The site on YwnA, a putative HTH-type transcriptional regulator from Bacillus subtilis, poses a mixed chemical problem. Greasy methionine, leucine, isoleucine and phenylalanine side chains lie beside acidic residues and a polar loop, so a binder must cover the former while leaving the latter with water or polar partners.

The target sequence is: MINSRLAVAIHILSLISMDEKTSSEIIADSVNTNPVVVRRMISLLKKADILTSRAGVPGASLKKDPADISLLEVYRAVQKQEELFAVHENPNPKCPVGKKIQNALDETFESVQRAMENELASKSLKDVMNHLF

The starting design, a helical minibinder of 65 residues, is: SRERAIRRMARWARRMLRRIRRRAPPGERKRLEEAVIRLARSFFRRLLRDNPEEAERLLEEIVSQ

The two are predicted to dock like this:
């Protein structure tokens, strides 16, 4: 399952891969969002060492080859903690059914999370870009 | 398909150029137009890497409108 943050990040990275001189305004139009969101995503991708920039030089560029950028590291760079399944908040801890349901859901959601992460780890930005062309 | 991708990029680029020419602040028009043209060129050259003359012809058609 791909959320909108991951999709936006992949879109941004693809555009930068095509033209590192591109601007947040052009990227935002292509993605159908505003430039503030684009700049925030670029900041996150820089913090994760996926993008780099130099002082006094506008724009950002990929820090490594698209084949070496896994979709998992992109996901982790832009993921908020609560992006997949929320566990039932604060079930009654004194209720045996509530406690058992919380544990079962935690295990199931962790399994789904691991499966998603394994799939993302097996794919790169280059793989996505090859489907574009 | 390749043809669909060409049509979508061309449509987007034409729309962007029209908007820039109509609404961009006076000092920004050239910069923004050049950014759209560079992105479209990179896209077409990648998609049509075995036929660079066609890639440039498509770009010239977009720019001339």
């Amino acid at each position: 399952m791909i959320n909108s943050r991951l999709a936006v990040a992949i879109h941004i990275l693809s555009l930068i891969s095509m033209d590192e001189k591109t601007s947040s305004e052009i990227i935002a139009d292509s993605v159908n969002t505003n430039p503030v969101v684009v700049r925030r995503m670029i900041s996150l991708l820089k913090k994760a060492d996926i993008l780099t920039s130099r002082a006094g030089v506008p724009g950002a560029s990929l820090k490594k080859d698209p084949a070496d950028i896994s979709l998992l590291e992109v996901y982790r760079a832009v993921q908020k903690q609560e992006e997949l399944f929320a566990v039932h908040e604060n079930p009654n801890p004194k209720c045996p059914v509530g406690k058992k349901i919380q544990n079962a859901l935690d295990e199931t959601f962790e399994s789904v999370q691991r499966a998603m992460e394994n799939e993302l780890a097996s794919k790169s930005l280059k793989d996505v870009m090859n489907h574009l062309f | 398909s390749r043809e669909r991708a060409i049509r979508r990029m061309a449509r987007w680029a034409r729309r962007m150029l029209r908007r820039i020419r109509r609404r961009a602040p006076p000092g920004e028009r050239k910069r923004l137009e050049e950014a759209v043209i560079r992105l479209a060129r990179s896209f077409f050259r990648r998609l049509l890497r075995d036929n660079p003359e066609e890639a440039e012809r498509l770009l010239e058609e977009i720019v001339s409108q």

All structures and outcomes here come from computation, and none has been checked in the laboratory. Each variant is made from the template, meaning the best design so far.

## Variant 1: S42F

S42F, in binder helix 2, is predicted to bind far more weakly. The original serine rests against target M18 and hydrogen-bonds to its backbone. Phenylalanine adds bulk and has no hydroxyl, which may be why no reliable binding arrangement emerges.

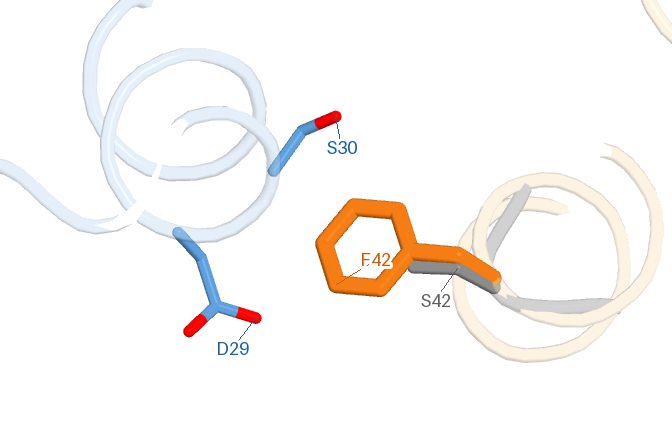
S42F with target D29 and S30, showing the old side chain in gray, the new in orange and target residues in blue. In every panel, a dashed line is a polar contact in that particular model; the text goes by what most predictions agree on, which may be fewer bonds.

## Variant 2: A35E, I37V, S42Y, R46Q

Together, A35E, I37V, S42Y and R46Q score far below the template, and the binder's placement becomes uncertain. In the template, binder S42 and R46 hydrogen-bond to the target backbone at M18 and S17, while binder I37 makes no lasting contact. Losing those bonds could hurt, as could placing glutamate near target D19.

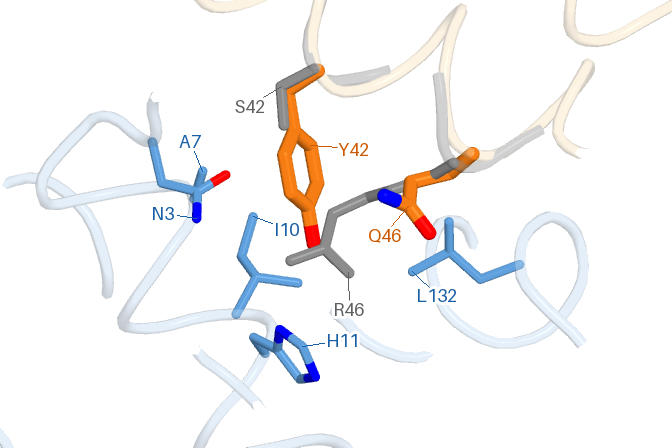
S42Y and R46Q with target residues including I10, H11 and L132.

## Variant 3: R31Q, R38K, S42Y, L47I

Combining R31Q, R38K, S42Y and L47I is expected to hurt greatly. The template's R38 forms a salt bridge with target D19 and a hydrogen bond to the backbone of target K21. Lysine keeps the charge but may not manage both. With four edits and no dependable complex, the cause stays open.

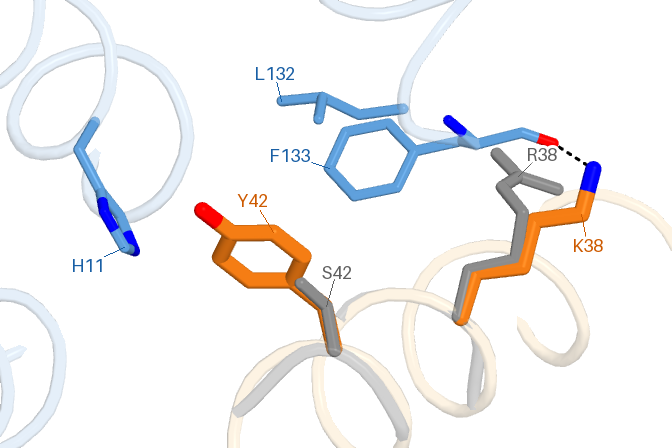
R38K and S42Y with target H11, L132 and F133.

## Variant 4: L32F, V36E, L39W

The variant carrying L32F, V36E and L39W comes out far behind in the prediction, without a settled position on the target. Beforehand, binder L39 nestles against target L15, M18 and D19, while binder L32 and, marginally, V36 meet target I26. Larger rings may crowd this largely greasy patch, and burying glutamate is usually costly.

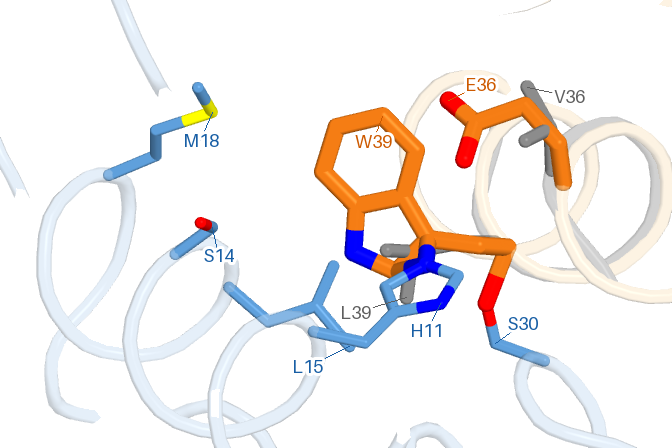
L39W and V36E with target residues including L15, M18 and S30.

## Variant 5: R19V, L39M, F43S, L47V

With R19V, L39M, F43S and L47V, predicted binding is weaker. Valine cannot keep binder R19's salt bridge to target D29, and the other edits alter side chains covering target L15, M18 and F133. Lost charge pairing and thinner hydrophobic cover are plausible causes, though the new contacts are uncertain.

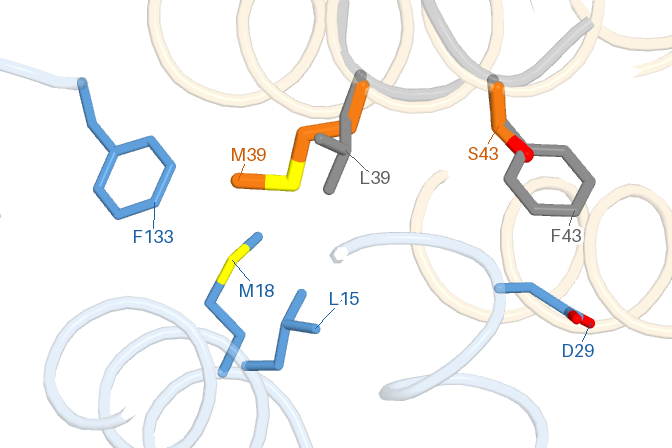
L39M and F43S with target L15, M18, D29 and F133.

## Variant 6: A35S, S42Y, F43Y

A35S, S42Y and F43Y are together expected to help, and this variant becomes the template. Where binder A35 only grazes target D19 and I26, serine hydrogen-bonds to the backbone of target S23. Binder Y42 lies against target M18 and F133 but gives up serine's backbone bond, and binder Y43 keeps the contact with target F133.

Elsewhere, binder V36 settles onto target I26, binder W12 leaves target S30, and binder R46 loses its bond to target S17. A net gain does not show that every edit helps.

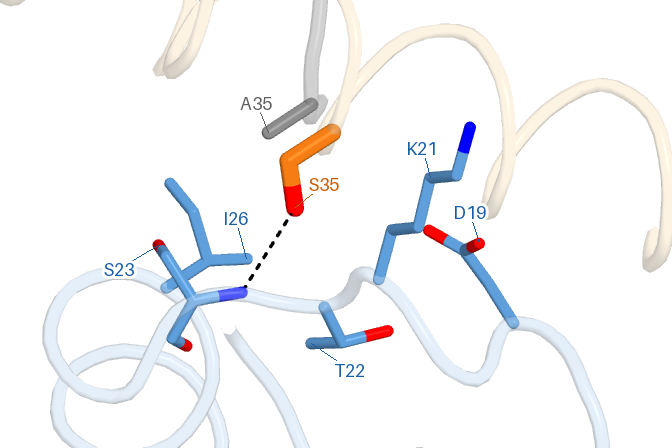
A35S with target D19, K21, T22, S23 and I26.

## Variant 7: R15N, R19Y, R31Y

R15N, R19Y and R31Y put the design far behind in the prediction. In the template, binder R15 and R19 form salt bridges with target D29, and binder R31 with target E25. Neutral replacements cannot pair with those charges, which probably explains the lack of a convincing complex.

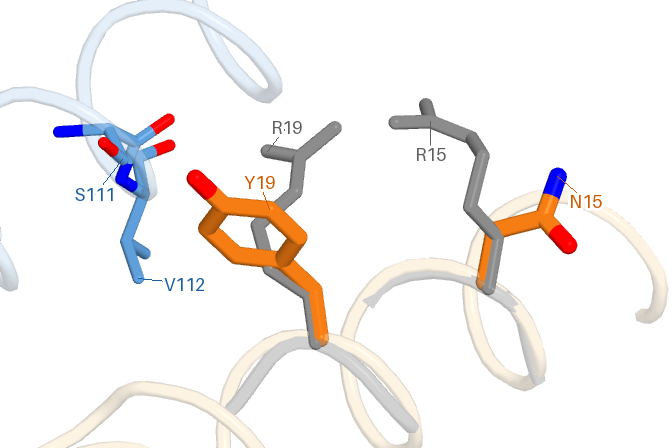
R19Y and R15N with target S111 and V112.

## Variant 8: E54R

E54R, in binder helix 3, scores slightly below the template. Neither side chain holds a contact with the target. Elsewhere, binder R31 loses its salt bridge to target E25, binder V36 its contact with target I26, and binder R38 its backbone bond to target K21. The contacts do not explain this indirect effect.

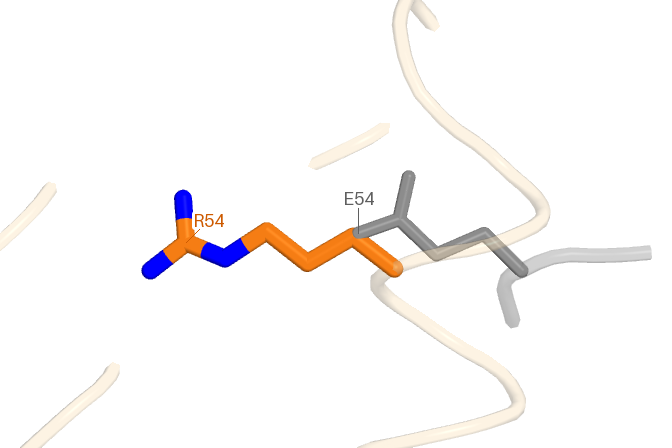
E54R, with no target residue close enough to draw.

## Variant 9: S35W, Y42I, R46S

Much weaker binding is predicted for S35W, Y42I and R46S, with no well-defined docking. Tryptophan may be too large where binder S35 bonds to the target loop at S23. The other edits shrink two binder side chains that cover target F133.

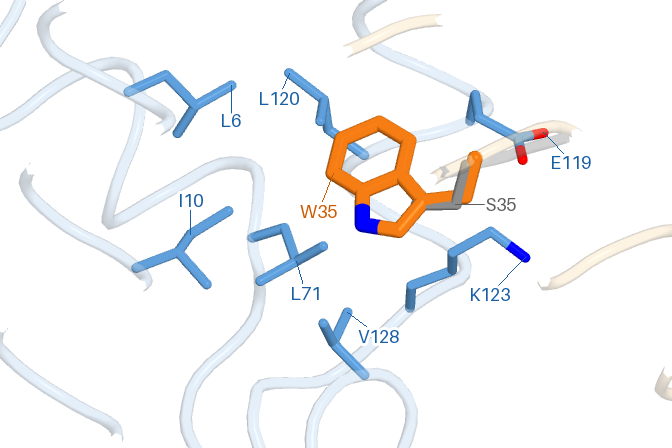
S35W with target residues including L6, I10 and L120.

## Variant 10: M16Y, S35N, R46W

M16Y, S35N and R46W score far below the template. All three enlarge a contacting side chain: binder M16 meets target D29, binder S35 bonds to target S23, and binder R46 rests on target F133. Crowding is a reasonable guess, but the modelled complex is too uncertain to confirm it.

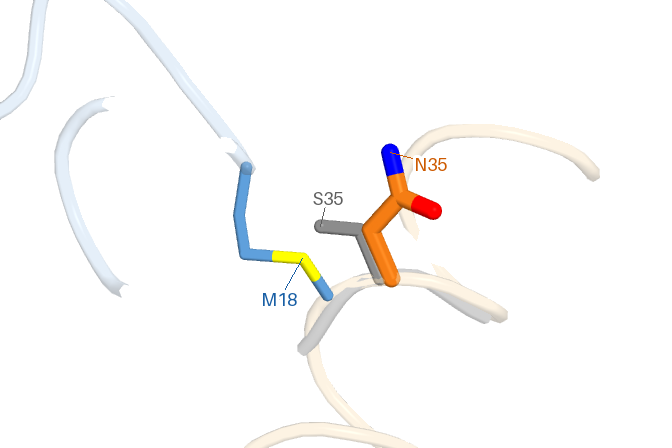
S35N with target M18.

## Variant 11: Y42S

Y42S is predicted to bind far more tightly and becomes the template. The restored serine gives up tyrosine's contact with target F133 but regains the hydrogen bond to the backbone of target M18. Binder R46 also recovers its backbone bond to target S17 and its contact with target M18.

A small hydroxyl-bearing side chain apparently fits here better than a ring, in line with S42F. The gain in variant 6 therefore probably comes from A35S, F43Y or both, and these two are carried forward.

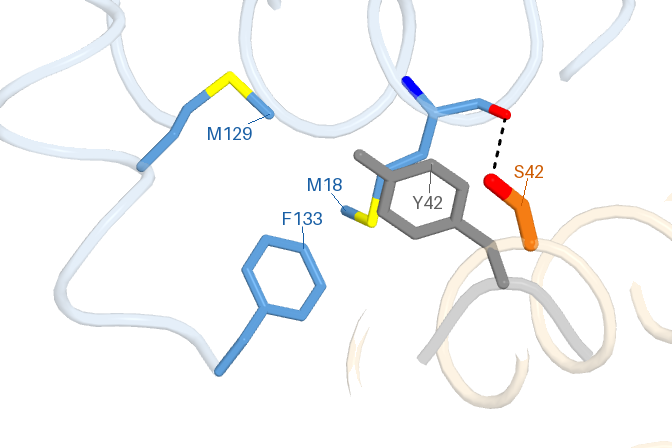
Y42S with target M18, M129 and F133.

## Variant 12: A5P, M16L, L47M, V63A

A5P, M16L, L47M and V63A come out ahead in the prediction, and all four enter the template. Binder L16 keeps methionine's contact with target D29 and adds target I26, while binder M47 stays on target F133. Binder positions 5 and 63 have no lasting target contact before or after.

Binder W12 regains target S30, although binder Y43 and R46 lose backbone bonds to target L132 and S17. Better cover of target I26 could explain the gain, but no variant isolates M16L.

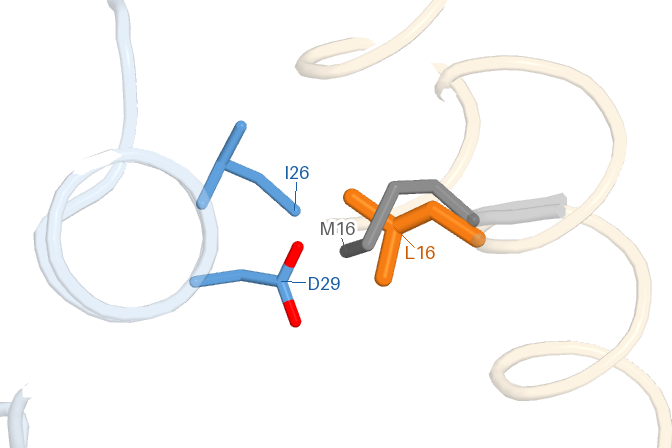
M16L with target I26 and D29.

## Variant 13: S35W, L39D, Y43M

S35W, L39D and Y43M are expected to hurt badly, leaving the binder without a clear placement. They remove the serine that bonds to target S23 and the ring covering target M18 and F133. Aspartate also replaces a leucine lying against target L15 and M18, where a charge is probably unwelcome.

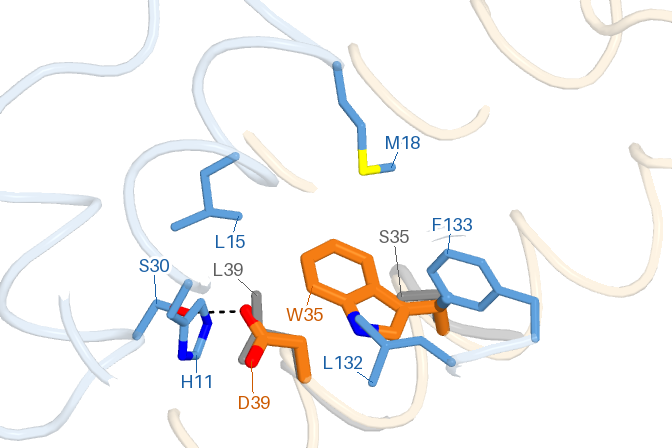
S35W and L39D with target residues including L15, M18 and F133.

## Variant 14: L32E

L32E scores below the template. Leucine lies against target E25, whereas glutamate hydrogen-bonds to target S23. Binder R31 loses its salt bridge to target E25, and binder R46 its contact with target M18. Negative charge beside an acidic surface may cost more than the new bond returns.

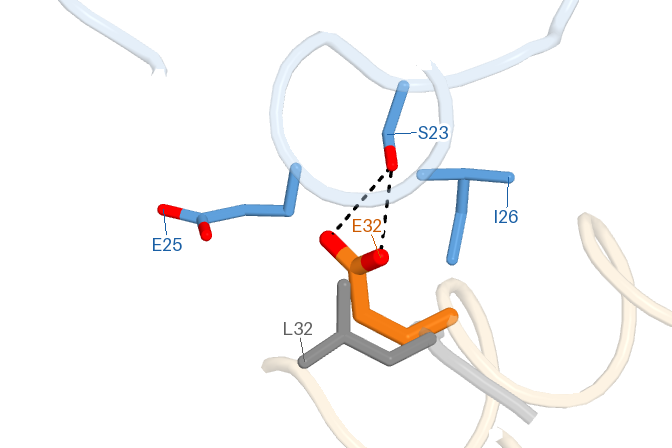
L32E with target S23, E25 and I26.

## What the predictions favor

The best design is variant 12, which carries A5P, M16L, A35S, F43Y, L47M and V63A and is predicted to bind far more tightly than the start, with a confidently modelled interface.

Its sequence is: SRERPIRRMARWARRLLRRIRRRAPPGERKRLEESVIRLARSYFRRMLRDNPEEAERLLEEIASQ

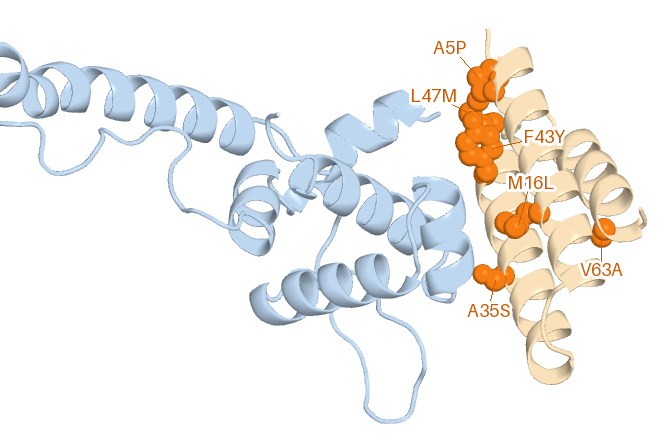
The final complex, with the target pale blue, the binder pale orange and side chains that differ from the start as orange spheres.

Binder helix 2 carries most of the interface. The predictions favor small hydrogen-bonding side chains facing the target backbone: serine at binder position 42, supported by single edits, and probably at 35. Around these, they favor nonpolar cover, with binder W12, L16 and V36 on target I26, binder L39 on target L15 and M18, and binder Y43, M47 and the long side chain of R46 on target F133. Arginines at binder positions 19, 31 and 38 complement target D29, E25 and D19.

The predictions argue against an aromatic ring at binder position 42 and glutamate at 32. Less certainly, because the edits come in groups, they also discourage bulk at 35, tryptophan or an acid at 39, and removal of the arginines facing the target's acids.